Q: The target is a bacterial DUF6883 domain-containing protein.

Target sequence: MKLPNPSKTFIDDNKLAGYSLNVNHDEGKHKARVFKSALNLTIDNIEELKQALLEAVKTYEAILDKANSYGQKYIIDFPLTRDNKTAIVHSVWIVRNDENFPRLVTCYLL

Starting minibinder: SEEAMLEMRKFEVRSMVKMVEKYGKKATGKKAKAERKPFYKAVDAFRAEKRPSEDLAIDAELAKDDAMEAIEEDLKSQ

Predicted structure:
Amino acid sequence: MKLPNPSKTFIDDNKLAGYSLNVNHDEGKHKARVFKSALNLTIDNIEELKQALLEAVKTYEAILDKANSYGQKYIIDFPLTRDNKTAIVHSVWIVRNDENFPRLVTCYLL
Amino acid sequence: SEEAMLEMRKFEVRSMVKMVEKYGKKATGKKAKAERKPFYKAVDAFRAEKRPSEDLAIDAELAKDDAMEAIEEDLKSQ
């Protein structure tokens, strides 16, 4: 199924590898290492990941996941190719109970 | 691997707890304190499982986001 209002998708830049607070942010560093090793993708090209996520919301089917007290969760797994390497991005989205657009919760490579 | 993903979830939840504790020490307002209670409840639910699911980790992360927003607002108002 497709997510509602994909053109209104929200991605907090702080979510993408936690770089706004600290480049060595503990929460994001393991995910960042996998992005670098698998796709040579680092903070210098974080906008490329953001655009890939925004495009994925528009073009890939989402899997309905469990709802919680915050809202309805969805999963989009999609391929990303960079520097002749391809990996699957696992992205988790929520449509919060009081909102009507997808909000990125987290993403990482499978 | 499934084991690598499980260890990643555990590490991330520990990191969330460290973040909320670090910044929460300075955020002493009633609202900031109240807003992190759901986070600690979600962490308890995560830690109650021997092999916590991604859903439990995501629930904790959503609660962390709300807790951190309240902490940041409190610190800004000081």

A: All structures and binding outcomes here are computed predictions, not measurements.

Q: What does P38I do in the binder's helix 2?

A: P38 only grazes target Y70. The substitution gives a predicted gain and becomes the template, the design that further substitutions build on. Isoleucine also just grazes Y70, while binder F11 gains contact with target E27. Removing a proline probably steadies the helix.

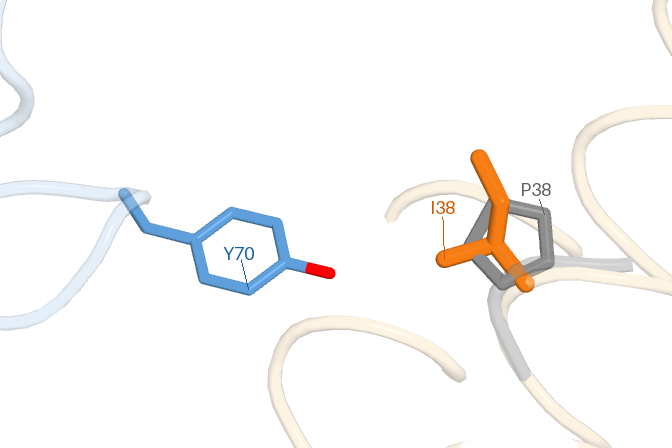
P38I near target Y70, with the old side chain gray, the new one orange and target residues blue. Only one of the repeated predictions is pictured each time, with dashes for its possible hydrogen bonds; the text follows the consensus of the predictions, so the two can differ.

Q: What about D65W in helix 3?

A: Binder D65 forms a salt bridge with target K15. The design scores below the template. Tryptophan lies against target K15 and Y19, but the bridge goes, as do those from binder E61 to K15 and binder D55 to target K66. Added packing apparently cannot replace charge pairing.

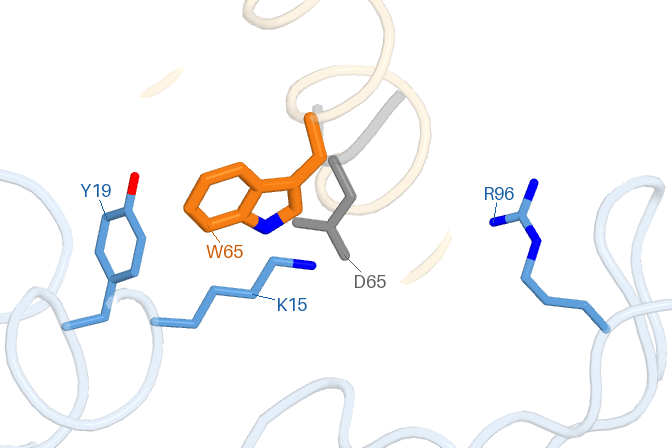
D65W with target K15, Y19 and R96.

Q: And its neighbor, K64F?

A: K64 sits near the like charge of target K15. The prediction is essentially unchanged, so the template stays. Phenylalanine only brushes target Y19, and the repulsion it removes may cost little.

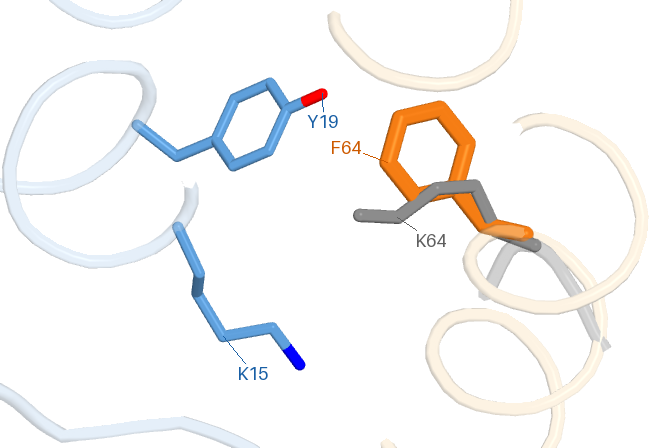
K64F with target K15 and Y19.

Q: How does D55Q fare, earlier in helix 3?

A: D55 forms salt bridges with target K66 and K73, close to the target's acidic D65. The predicted loss is large, and the binder cannot be placed reliably. Those lysines probably need a negative partner, which glutamine cannot supply.

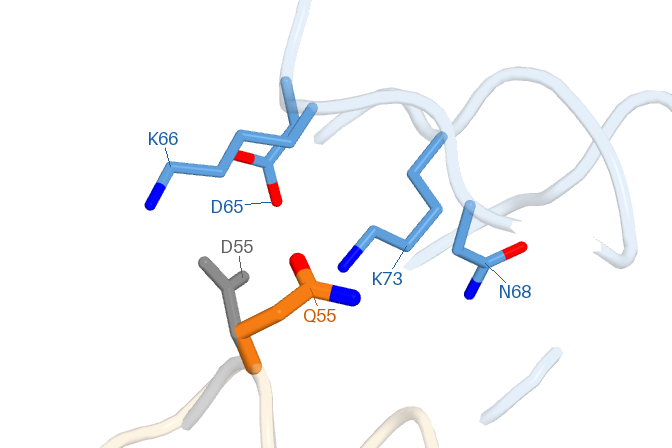
D55Q laid onto the template's pose, with target D65, K66, N68 and K73.

Q: What happens with I58L?

A: I58, in helix 3, rests on target V92 and V105. The design is expected to be a weaker binder. Leucine reaches the same valines, though binder F11 loses target E27. Isoleucine's shape may fit better, but the contacts leave the cause unclear.

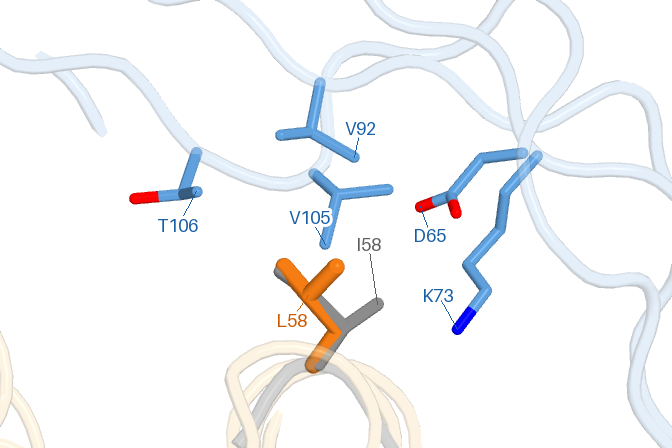
I58L with target D65, K73, V92, V105 and T106.

Q: And I38F+D59Q+D65E, across helices 2 and 3?

A: I38 grazes target Y70, D59 hydrogen-bonds to target N68, and binder D65 pairs with target K15. The calculation strongly disfavors the combination and finds no dependable pose. Longer side chains may misalign the polar contacts, but no single substitution can be blamed.

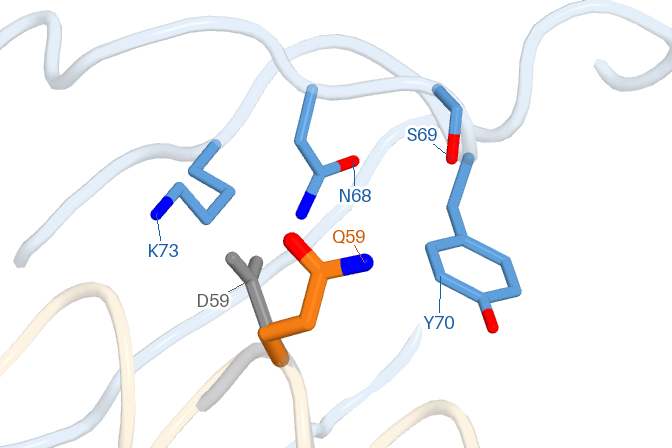
D59Q laid onto the template's pose, with target N68, S69, Y70 and K73.

Q: What of E54Q+L62Y+D66E, all in helix 3?

A: E54 hydrogen-bonds to target H90 and Y108, L62 nestles among target Y70, I94 and V105, and D66 pairs with target R96. The design scores far below the template, and the pose shifts. Q54 loses those hydrogen bonds and simply touches Y108. Y62 keeps leucine's partners and hydrogen-bonds to R96, while E66 keeps its bridge. Lost bonds or added bulk could be responsible.

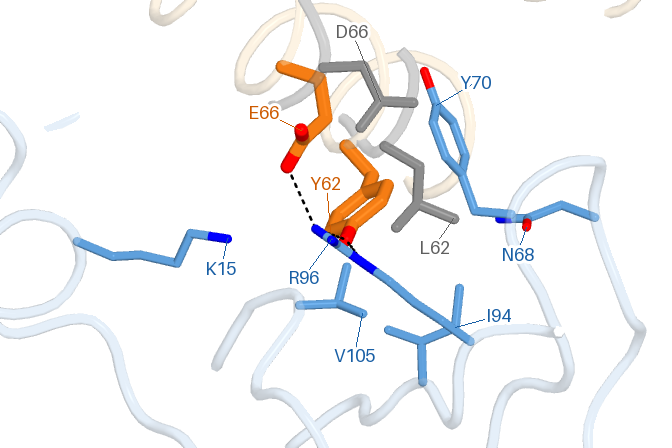
L62Y+D66E with target K15, N68, Y70, I94, R96 and V105.

Q: What does E61N do in the same helix?

A: E61 forms a salt bridge with target K15 and touches target V105. The calculation favors this design, making it the template. Asparagine hydrogen-bonds to both K15 and the backbone of V105, and binder E12 gains a hydrogen bond to target T106. An amide can donate to a backbone carbonyl, as a carboxylate cannot, which may outweigh the lost charge.

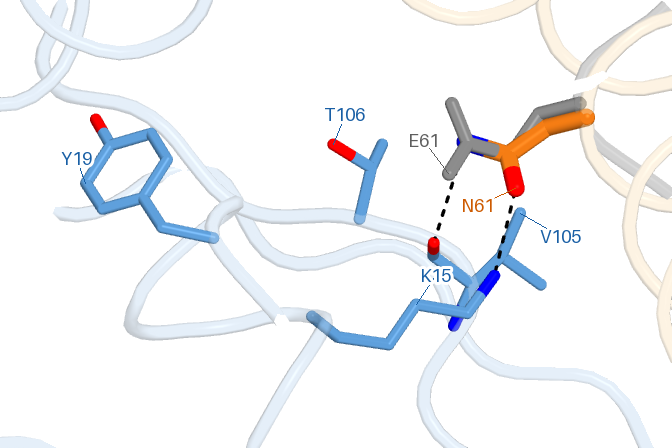
E61N with target K15, Y19, V105 and T106.

Q: How about M19K+Y23K+L62F?

A: In helix 1, M19 and Y23 skim target V23 and L21, respectively, while L62 sits against target Y70, I94 and V105. A large predicted loss follows, with no trustworthy placement. Phenylalanine may crowd that patch, or the lysines may unsettle the binder's fold.

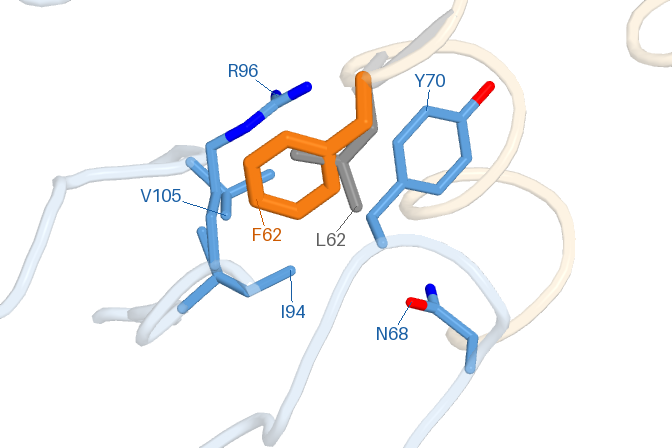
L62F laid onto the template's pose, with target N68, Y70, I94, R96 and V105.

Q: And A4L+M8Q+F11S in helix 1?

A: A4 has no lasting contact, M8 touches target H30, K31 and Y108, and F11 covers target E27, G28 and H30. The design scores above the template and replaces it. L4 reaches target V34. Q8 touches V34 and Y108 and hydrogen-bonds to the backbone of target L109, while S11 keeps H30 and bonds to the backbone of E27. Backbone bonding plausibly helps, though the credit belongs to the set.

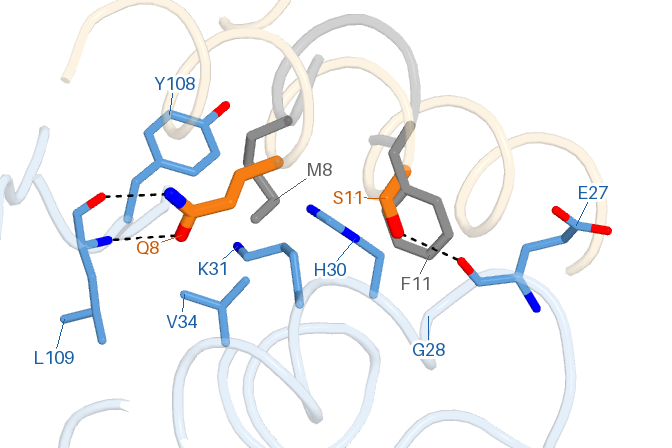
M8Q+F11S with target E27, G28, H30, K31, V34, Y108 and L109.

Q: What comes of Q8M+A42K+I58V?

A: Q8 bonds to the backbone of target L109, A42 in helix 2 has no regular partner, and I58 rests on target V92. This is expected to be a much weaker binder, and no reliable pose emerges. Methionine cannot make glutamine's bond and valine offers less nonpolar surface, so both helices may lose their hold.

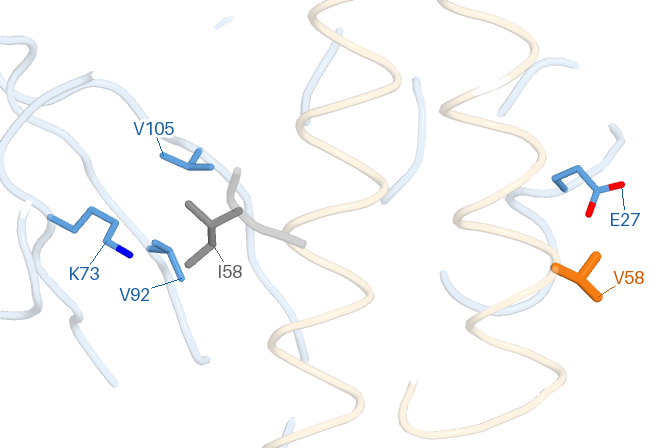
I58V laid onto the template's pose, with target E27, K73, V92 and V105.

Q: What about S1F, at the binder's tip?

A: S1 lightly contacts target L110. The design scores far below the template. Phenylalanine settles against L110, but binder Q8 loses its bond to target L109. The ring may pull helix 1 out of alignment, though that hardly explains so large a drop.

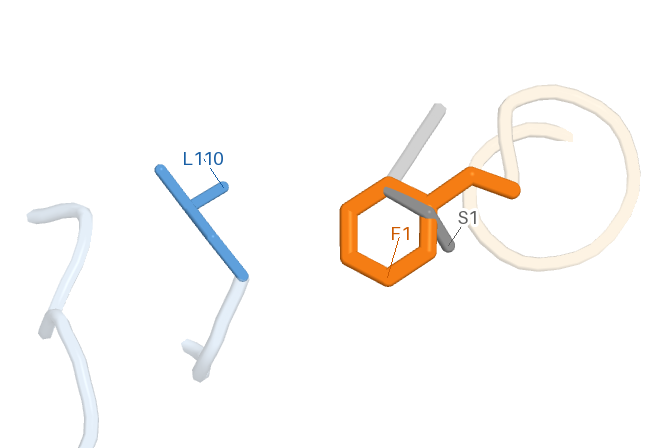
S1F with target L110.

Q: And D55E+A57L+D59L in helix 3?

A: D55 bridges target K66 and K73, A57 grazes target Y108, and D59 hydrogen-bonds to target N68. The combination is heavily disfavored by the calculation. The binder takes a different pose, with E55 bridging only K73, L57 brushing target E27 and L59 lying on target V105. Losing the N68 bond may contribute, but that effect is not isolated.

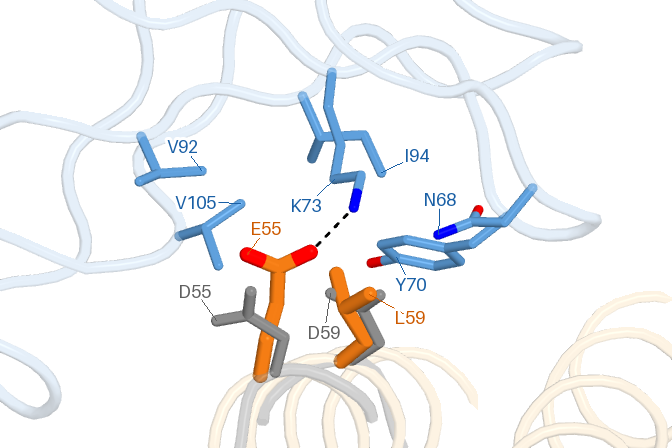
D55E+D59L with the old binder laid onto the new pose, beside target N68, Y70, K73, V92, I94 and V105.

Q: What does L62G do?

A: L62 fills the patch formed by target Y70, I94 and V105. The predicted loss is large, leaving the pose uncertain. Glycine probably leaves that nonpolar surface uncovered and loosens helix 3.

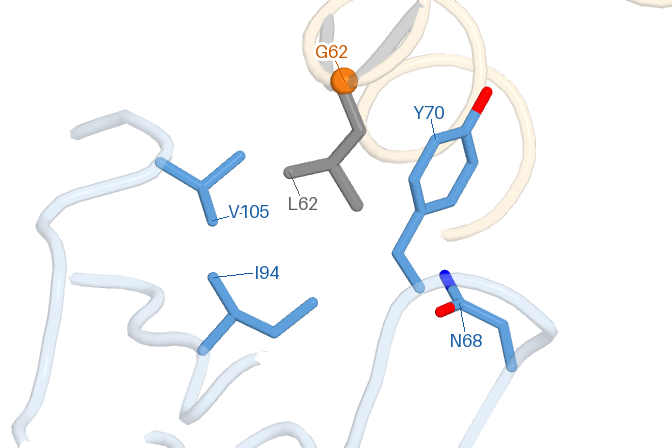
L62G laid onto the template's pose, with target N68, Y70, I94 and V105.

Q: And L62M?

A: This replaces the same leucine on the same patch, and it scores below the template. Methionine keeps those contacts and also reaches target R96, but its flexible chain may fit less snugly.

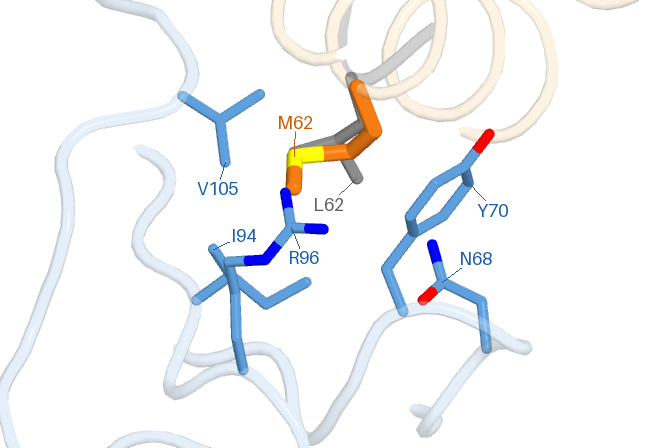
L62M with target N68, Y70, I94, R96 and V105.

Q: How does R9M fare in helix 1?

A: R9 leans on target Y108. The design is expected to be a stronger binder and becomes the template. Methionine keeps that contact, while binder S11 gains a bond to the backbone of target K31 and binder M5 loses target L110. An uncharged chain may suit the ring better and let the helix settle.

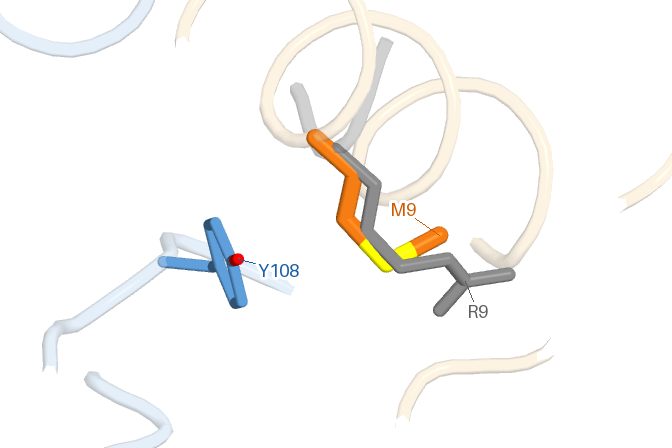
R9M with target Y108.

Q: What about Q8V next door?

A: Q8 touches target K31, V34 and Y108 and bonds to the backbone of target L109. The result is a predicted loss. Valine keeps only K31 and Y108; binder M9 also loses Y108, and binder S11 its K31 bond. Glutamine's reach and amide both seem useful.

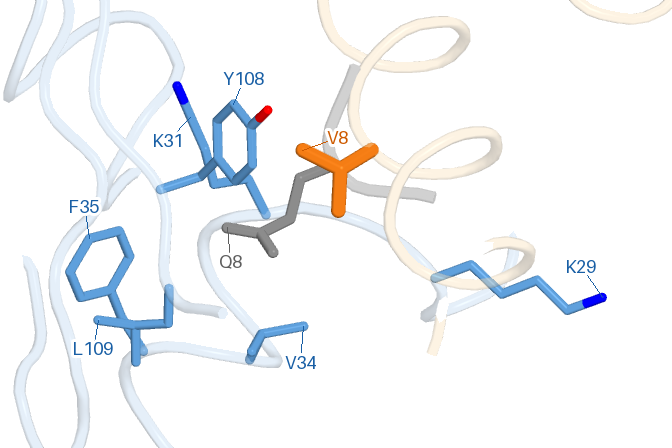
Q8V with target K29, K31, V34, F35, Y108 and L109.

Q: And D55E alone?

A: D55 pairs with target K66 and K73. The design scores about level with the template and is not kept. Glutamate bridges only K66 but no longer sits near target D65. Set beside D55Q, this suggests that charge matters more than length. It also hints that the earlier combination's loss involves A57L or D59L, although the template differs.

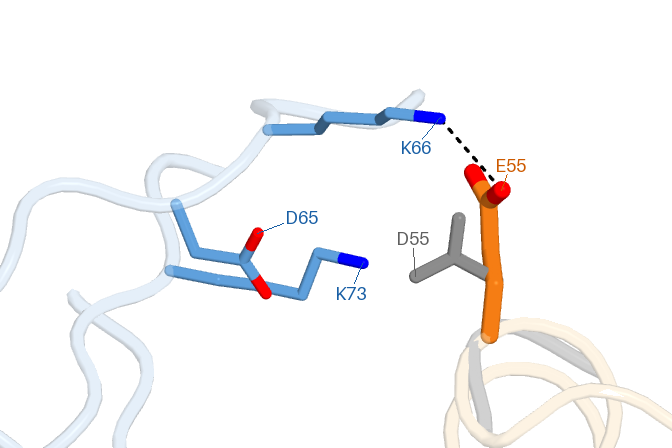
D55E with target D65, K66 and K73.

Q: What does R14K do in helix 1?

A: R14 lies against target E27. The prediction hardly moves, and arginine stays. Lysine makes the same contact, so either long, positive side chain appears to serve.

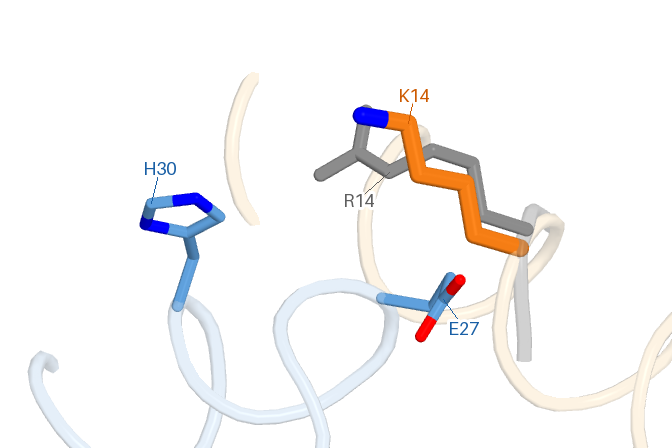
R14K with target E27 and H30.

Q: Which design is best overall?

A: The one carrying A4L+M8Q+R9M+F11S+P38I+E61N. It scores far above the start, and its interface is predicted with confidence.

Final sequence: SEELMLEQMKSEVRSMVKMVEKYGKKATGKKAKAERKIFYKAVDAFRAEKRPSEDLAIDANLAKDDAMEAIEEDLKSQ

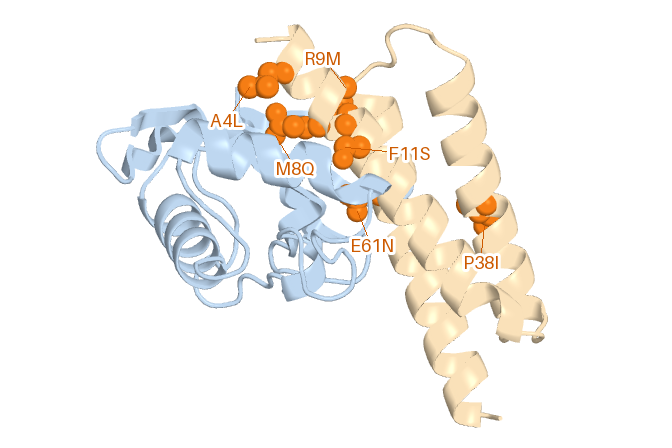
The final complex, with the target pale blue, the binder pale orange and side chains that differ from the start as orange spheres.

Q: What does this target want from a binder?

A: The predictions favor an interface carried by helices 1 and 3. On helix 3, they prefer branched nonpolar side chains, I58 and L62, over target Y70, V92, I94 and V105. Around these belong an acid at 55 for target K66 and K73, and N61 and binder D65 for target K15, with N61 also bonding to the target backbone. Binder E54, D59 and D66 meet target H90, N68 and R96, though none is varied alone.

On helix 1, the predictions favor nonpolar L4 and M9 against target V34 and Y108, with polar Q8 and S11 bonding to the target backbone; L4 and S11 are supported only as part of a set. In helix 2, isoleucine is preferred to proline at 38.

They disfavor neutralizing binder position 55, reshaping 58 or 62 even conservatively, shortening Q8 to valine, and placing a large aromatic at 1 or 65.